The target was a TfoX N-terminal domain-containing protein: MKIPHPEKESMDFFQSLVPEDTRVTVRPMFGNISAFVNGNMFFGLFGNDLFLRLSDEDRKGLLRNKGASVLEPMKGRPMKDYVVVPKAWRDRPETVSSWITKALEWSSKLPPKKTKK

The starting binder was a nanobody: EVQLVESGGGVVQPGGSLRLSCAASGFPVSRLYMYWYRQAAGIERELIASIDDDGDTYYVDSVKGRFTISRDNSENTMYLQMNSLRAEDTGLYYCAAWKFLTKRTGELYWGQGTLVTVSS

Predicted structure:
């Protein structure tokens, strides 16, 4: 299994979509670049796939779109709550941004997550 | 630019210990978020430990209590002390560094890796 690596275009697109919110931090995690709020990952890049962490309702809503899928970094081990946005949405950044806002608002309500030791 | 060079890999028996080094140049390690990743054959590269610019550390469950990440600012070097090594710890170990440009932007640097083999 190969380590997914982002193309420059995918990295640039990810960066252009990071919310300008003082609560948001961007750093690598799990071999990917991701955005966090209160230590909770809500938006990120795995290979060339943009993914979001969403409420159960919004996750189901996004999955109804053609080309959306469940995030599965390891075969047979899907990540609950995480969805990959359709590849075709690269041409529709406003649509992706609206879903990122939903992800940010949902994750901002989660308990703060601190990883020490 | 930041450059990272890993060293200290080798062959060790199960239960043994190794200390990996990641020598940095071009920027002080005290101002970087630094990471150890490993890649076993046929498996994707995985995060195993990190240390932030305040010295706060993170470990994945599979290495907690056995591995210790640290840094020496005077040597501009990050370390990974690996104790109680197991066969599943075998792999290529990479250091990585995230240099913040802003809170939400930065630059990621990788080393070339050092091989750890745990076998009898």
């Amino acid at each position: 299994m190969k380590i997914p690596h982002p193309e420059k275009e995918s990295m640039d697109f990810f960066q252009s979509l990071v919310p300008e919110d003082t609560r948001v931090t961007v750093r690598p995690m799990f071999g990917n670049i991701s955005a966090f709020v209160n230590g909770n990952m809500f938006f990120g890049l795995f290979g060339n796939d943009l993914f979001l962490r969403l409420s159960d309702e919004d996750r189901k809503g996004l999955l109804r779109n053609k080309g959306a899928s469940v995030l599965e970094p390891m075969k047979g081990r899907p990540m609950k709550d995480y969805v990959v946005v359709p590849k075709a949405w690269r041409d529709r950044p406003e649509t992706v941004s609206s879903w990122i806002t939903k992800a940010l608002e949902w994750s901002s309500k989660l308990p703060p997550k601190k990883t020490k030791k | 630019e930041v450059q990272l060079v890993e060293s200290g890999g080798g062959v060790v028996q199960p239960g043994g210990s190794l200390r990996l080094s990641c020598a940095a140049s071009g920027f002080p390690v005290s101002r970087l978020y630094m990471y150890w990743y490993r890649q076993a054959a046929g498996i994707e590269r995985e995060l195993i430990a990190s240390i932030d610019d305040d010295g706060d550390t993170y470990y994945v469950d599979s290495v907690k209590g056995r591995f210790t990440i640290s840094r020496d600012n005077s040597e501009n070097t990050m370390y990974l002390q690996m104790n109680s090594l197991r066969a599943e710890d075998t792999g290529l170990y990479y250091c990585a560094a995230w240099k913040f440009l802003t809170k939400r932007t930065g630059e990621l640097y990788w080393g070339q890796g050092t091989l750890v083999t745990v076998s009898s």

The site centred on a target strand running from Thr25 to Met29 and the loop residues Phe30 and Gly31, with contributions from a nearby helix and both ends of the chain. Residues are numbered sequentially along each chain, not by an antibody scheme. All structures and outcomes here were computed, and none was measured.

The first trial put phenylalanine in place of Tyr35, a CDR1 residue resting against target Pro28. The swap was predicted to favor binding, and this variant replaced the starting design as the reference. Phe35 kept Pro28 and reached target Gly31, while the pose shifted to bring binder Tyr37 and Arg45 against target His5. Shedding the hydroxyl may have let the ring settle more comfortably beside the loop.

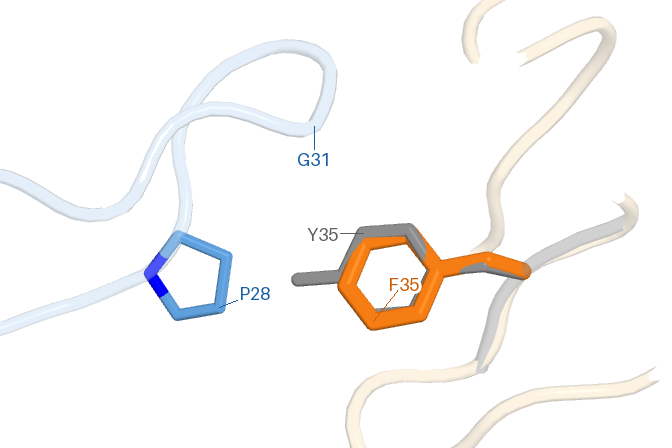
Phenylalanine (orange) in place of Tyr35 (gray, overlaid on the new pose), with target Pro28 and Gly31 (blue). In every panel, a dashed line is a polar contact in that particular model; some don't hold up in repeat predictions, and the text doesn't count them.

Next came glycine in place of Tyr33, which lay against target Pro28, and tyrosine in place of Asp52, which grazed target Arg27 from CDR2. Versus the reference, the pair was predicted to bind far worse. No reliable pose emerged, so the cost of removing one ring could not be separated from that of adding another.

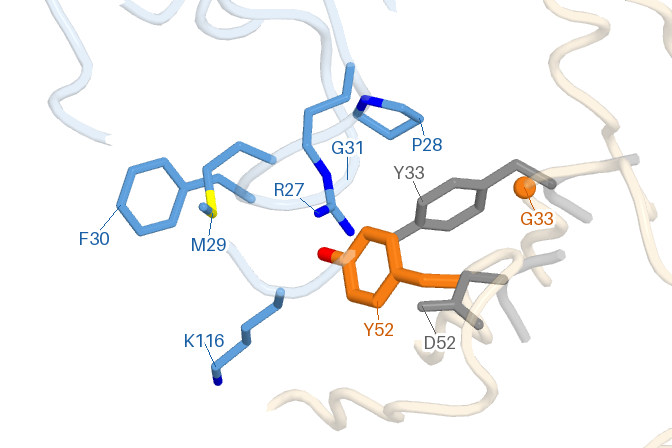
Glycine in place of Tyr33 and tyrosine in place of Asp52, near target Arg27 and Pro28.

The third trial combined phenylalanine in place of Tyr33, beside target Pro28, with threonine in place of Asp54, which brushed target Lys117. The change did not appreciably alter predicted affinity. Both contacts persisted, although binder Phe100 left Pro28. Neither the hydroxyl nor the acidic group seemed essential here.

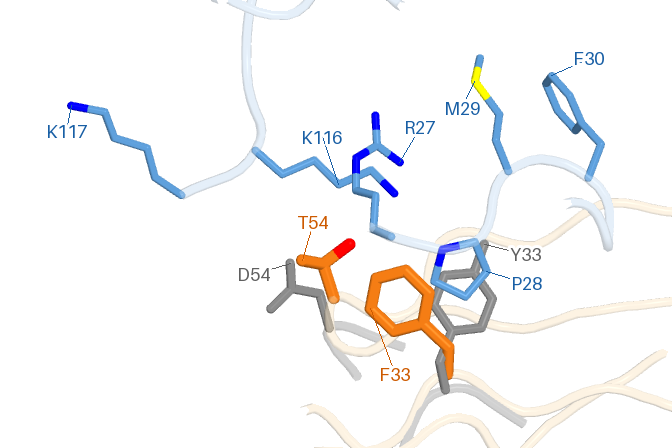
Phenylalanine in place of Tyr33 and threonine in place of Asp54, near target Pro28 and Lys117.

In CDR3, asparagine went in place of Lys103 and serine in place of Gly106. The lysine had touched target Thr25 and paired backbones with target Val26, while the glycine backbone had hydrogen-bonded to target Gln15. The modelled complex was likely far looser than with the reference. Its geometry was uncertain, and either swap could have disturbed the loop's shape.

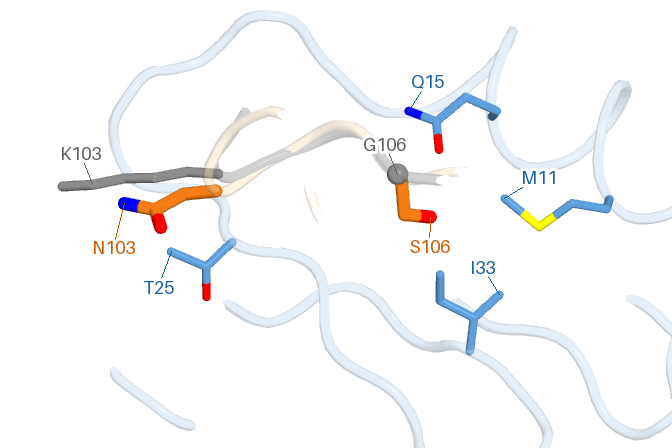
Asparagine in place of Lys103 and serine in place of Gly106, near target Gln15 and Thr25.

Histidine in place of Gly106 then altered only the binder residue bonded to target Gln15. This left predicted affinity far lower, with no dependable pose. Glycine fits tight spaces and adopts backbone angles that other residues resist, and either property may have mattered.

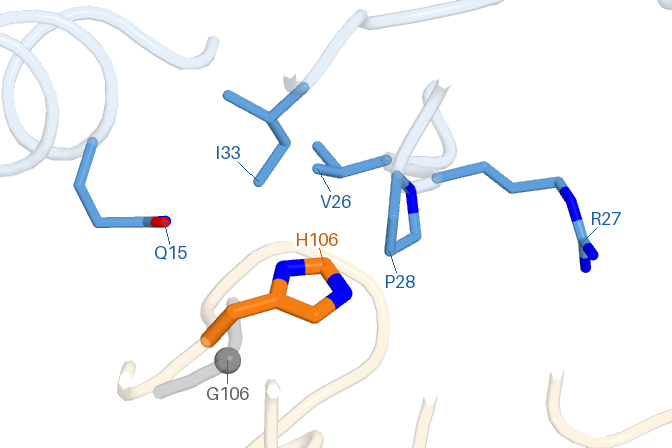
Histidine in place of Gly106, near target Gln15, Val26 and Ile33.

The sixth trial placed arginine in place of Lys103, alongside target Thr25 and Val26. The swap seemed inconsequential for predicted binding. Arginine preserved both the packing and the backbone bond, as might be expected of another long, positive residue.

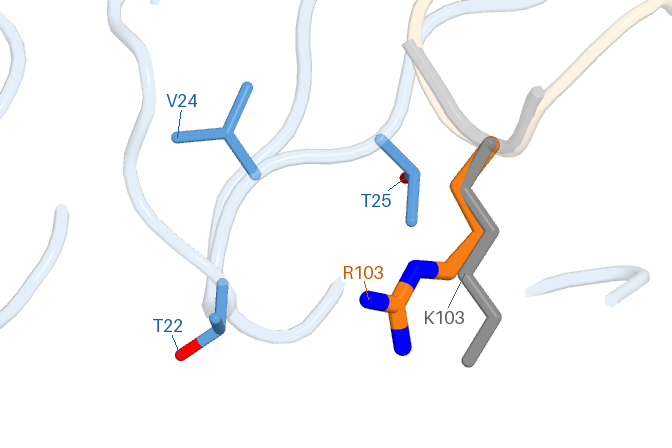
Arginine in place of Lys103, near target Thr22, Val24 and Thr25.

Phenylalanine in place of Tyr33, on target Pro28, was next paired with phenylalanine in place of Asp52, at the edge of target Arg27. Versus the reference, this variant was computed to bind worse. Phe33 touched both of those target residues, Phe52 met target Lys117, and binder Asp56 formed a salt bridge with that lysine, but binder Phe100 lost Pro28. Since Phe33 had been tolerated earlier, added bulk or lost charge at position 52 was the likelier cause.

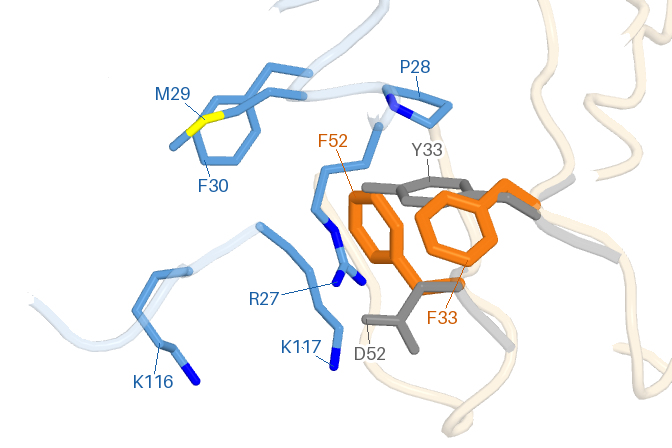
Phenylalanine in place of both Tyr33 and Asp52, near target Arg27, Pro28 and Lys117.

Another trial joined phenylalanine in place of Tyr33, on target Pro28, with alanine in place of Lys103, beside target Thr25 and Val26. Together they left expected affinity essentially unaltered. Phe33 held Pro28, and Ala103 gave up Thr25 but retained the bond to Val26. Position 103 therefore appeared to work mainly through its backbone.

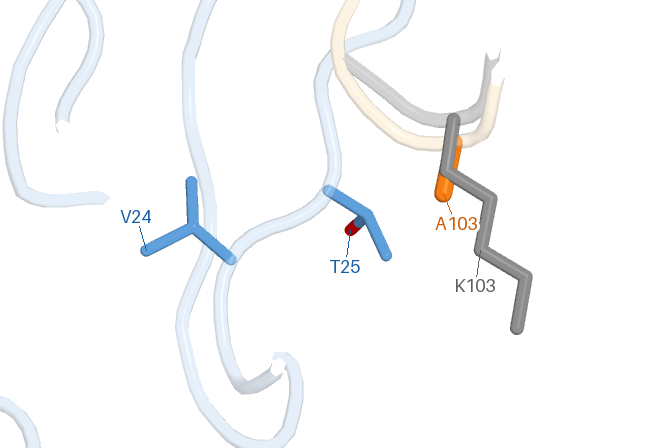
Alanine in place of Lys103, near target Val24 and Thr25.

In CDR2, isoleucine went in place of Asp56, which had no consistent target partner, and methionine in place of Tyr58, which leaned on target Phe30. The complex was predicted to be tighter, and both swaps entered the reference. Ile56 met target Lys116, and Met58 stayed on Phe30. Binder Ser50 also packed against Phe30, binder Tyr33 hydrogen-bonded to its backbone, and the backbone of binder Arg45 gained a bond to target His5. The nonpolar pair may have seated this face better, though neither swap could be credited alone.

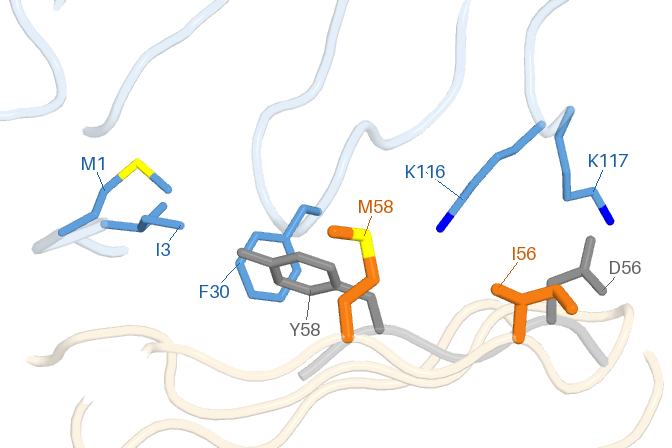
Isoleucine in place of Asp56 and methionine in place of Tyr58, near target Phe30 and Lys116.

The tenth trial put tryptophan in place of Tyr33, which now touched both target Pro28 and the Phe30 backbone. The swap appeared to leave computed affinity much lower. No trustworthy pose resulted, but given the tolerance for phenylalanine, the larger double ring probably did not fit.

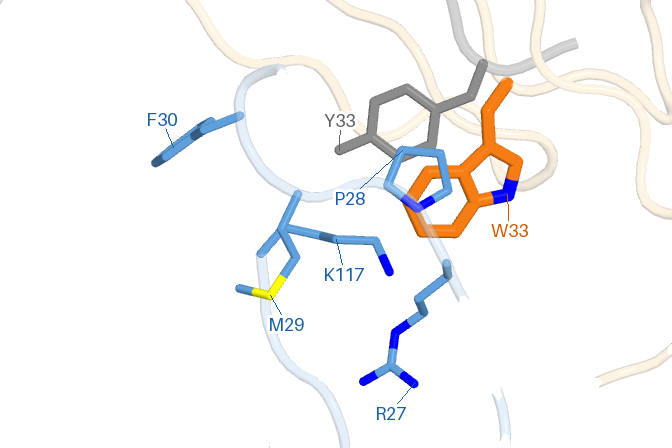
Tryptophan in place of Tyr33, near target Pro28 and Phe30.

Aspartate in place of Ser50 changed a small CDR2 residue tucked against target Phe30. It was predicted to be unfavorable to binding. Asp50 only skimmed target Phe30 and Gly31. Binder Tyr37 gained a hydrogen bond to the Gly31 backbone, but binder Tyr33 and Arg45 lost theirs to target Phe30 and His5. A charged group, which is costly to strip of water, likely suited this aromatic neighbor poorly.

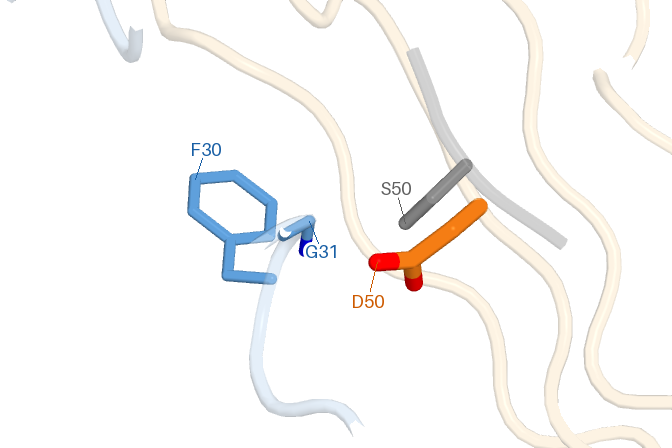
Aspartate in place of Ser50, near target Phe30 and Gly31.

Glycine in place of Ser50 followed, at the same contact with target Phe30. Versus the reference, it was expected to bind worse. Gly50 made no lasting contact, binder Tyr33 and Arg45 each gave up hydrogen bonding seen in the reference, and binder Glu46 left target Lys2. Serine's small side chain may have helped support the surrounding interface.

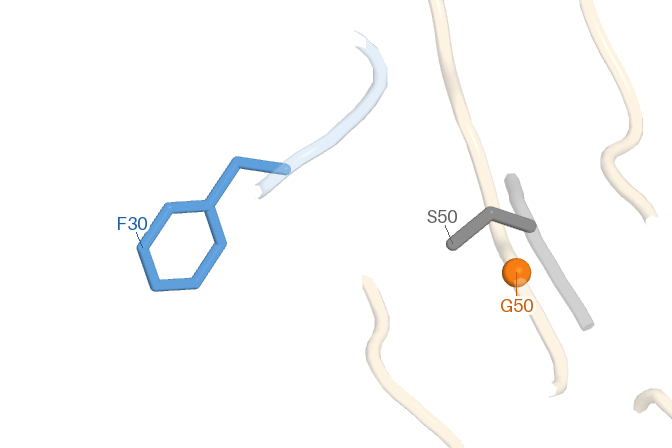
Glycine in place of Ser50, near target Phe30.

Next was phenylalanine in place of Gly106, whose backbone bonded to target Gln15. The change decreased predicted affinity. The ring touched target Met11, Phe14, Gln15, Val26 and Ile33, and binder Tyr37 and Phe100 gained contacts. However, the Gln15 hydrogen bond disappeared, as did those from binder Tyr33 to target Phe30 and binder Arg45 to target His5. Making room for a side chain apparently cost more than the new packing repaid.

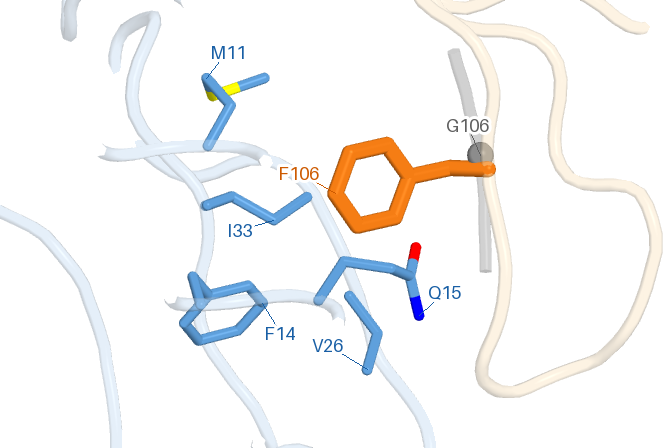
Phenylalanine in place of Gly106, near target Met11, Phe14, Gln15, Val26 and Ile33.

The fourteenth trial put lysine in place of Met58, which rested on target Phe30. The modelled complex was likely far tighter, and this variant became the reference. Lys58 kept Phe30 and added a hydrogen bond to the backbone of target Lys117, although binder Tyr33 lost its bond to Phe30. Lysine plausibly did two jobs, covering the ring with its hydrocarbon stem while its positive tip reached the target's C-terminal residue.

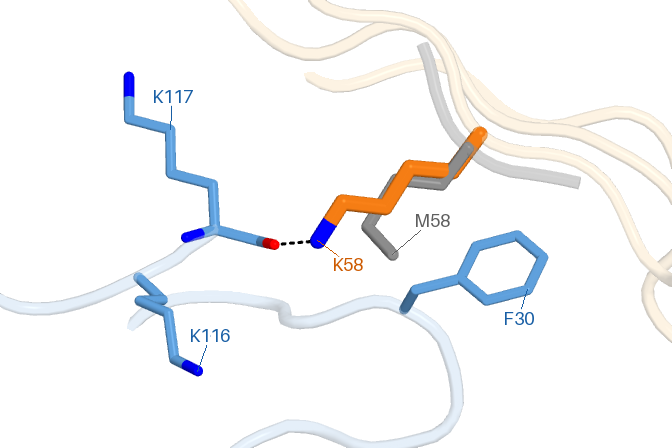
Lysine in place of Met58, near target Phe30, Lys116 and Lys117.

Proline then went in place of Lys103, which touched target Thr25 and bonded to the backbones of target Thr22 and Val26. Predicted affinity stayed about where it was. Pro103 kept only the Val26 bond, while binder Arg104 gained one to the backbone of target Val24. Because proline has no amide hydrogen, the retained bond presumably used its carbonyl oxygen.

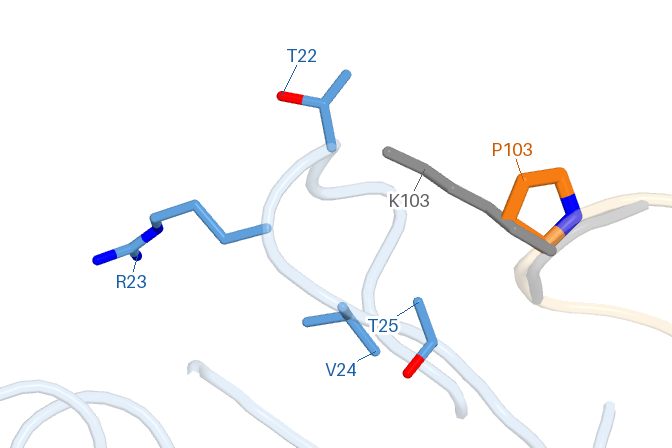
Proline in place of Lys103, near target Thr22 through Thr25.

Isoleucine in place of Lys58 changed the binder residue spanning target Phe30 and Lys117. The swap was predicted to be strongly unfavorable to binding. Ile58 still touched Phe30 but could not make the Lys117 hydrogen bond, and binder Ser50 lost Phe30. Nonpolar packing alone seemed unable to match lysine's reach and polar tip.

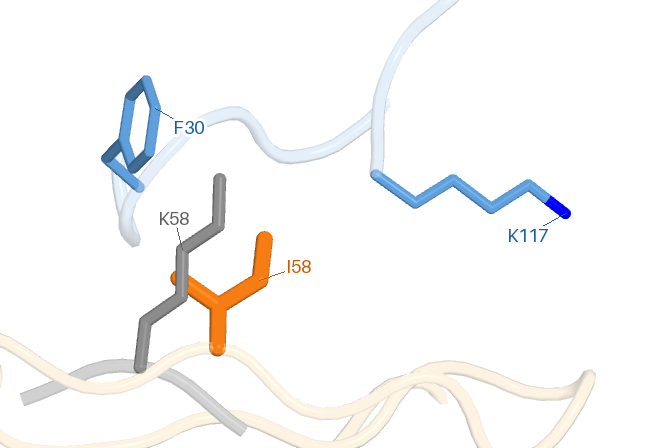
Isoleucine in place of Lys58, near target Phe30 and Lys117.

The best design overall carried phenylalanine in place of Tyr35, isoleucine in place of Asp56 and lysine in place of Tyr58, and was predicted to bind far better than the start: EVQLVESGGGVVQPGGSLRLSCAASGFPVSRLYMFWYRQAAGIERELIASIDDDGITKYVDSVKGRFTISRDNSENTMYLQMNSLRAEDTGLYYCAAWKFLTKRTGELYWGQGTLVTVSS

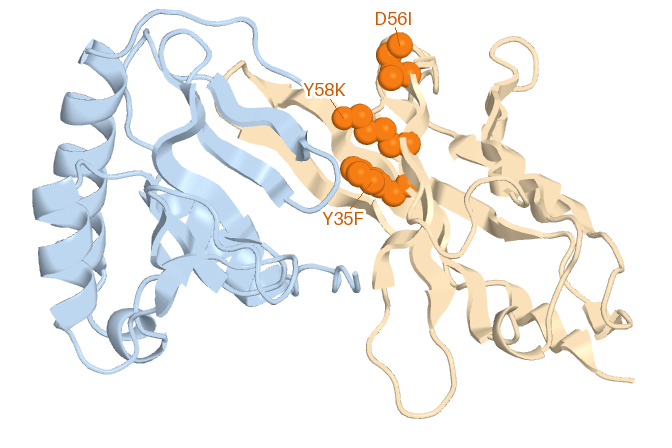
The whole complex, with the target pale blue, the binder pale orange and the changed side chains Phe35, Ile56 and Lys58 as orange spheres.

The predictions favored a binder that surrounded target Pro28 with aromatic rings: phenylalanine at 35, tyrosine or phenylalanine at 33, and the unvaried Trp98 and Phe100. Around target Phe30, they favored a small, neutral serine at 50 and especially lysine at 58, which also reached the target's tail. Isoleucine at 56 accompanied these but was never tested alone. Backbone hydrogen bonds tied binder Arg45, Lys103 and Gly106 to target His5, Val26 and Gln15, respectively. Position 103 accepted arginine, alanine or proline, whereas 106 was best left as glycine. The swaps to avoid were tryptophan at 33, aspartate or glycine at 50, and a nonpolar replacement for Lys58. Aromatic residues at 52 and glycine at 33 were also suspect, although they appeared only in paired swaps.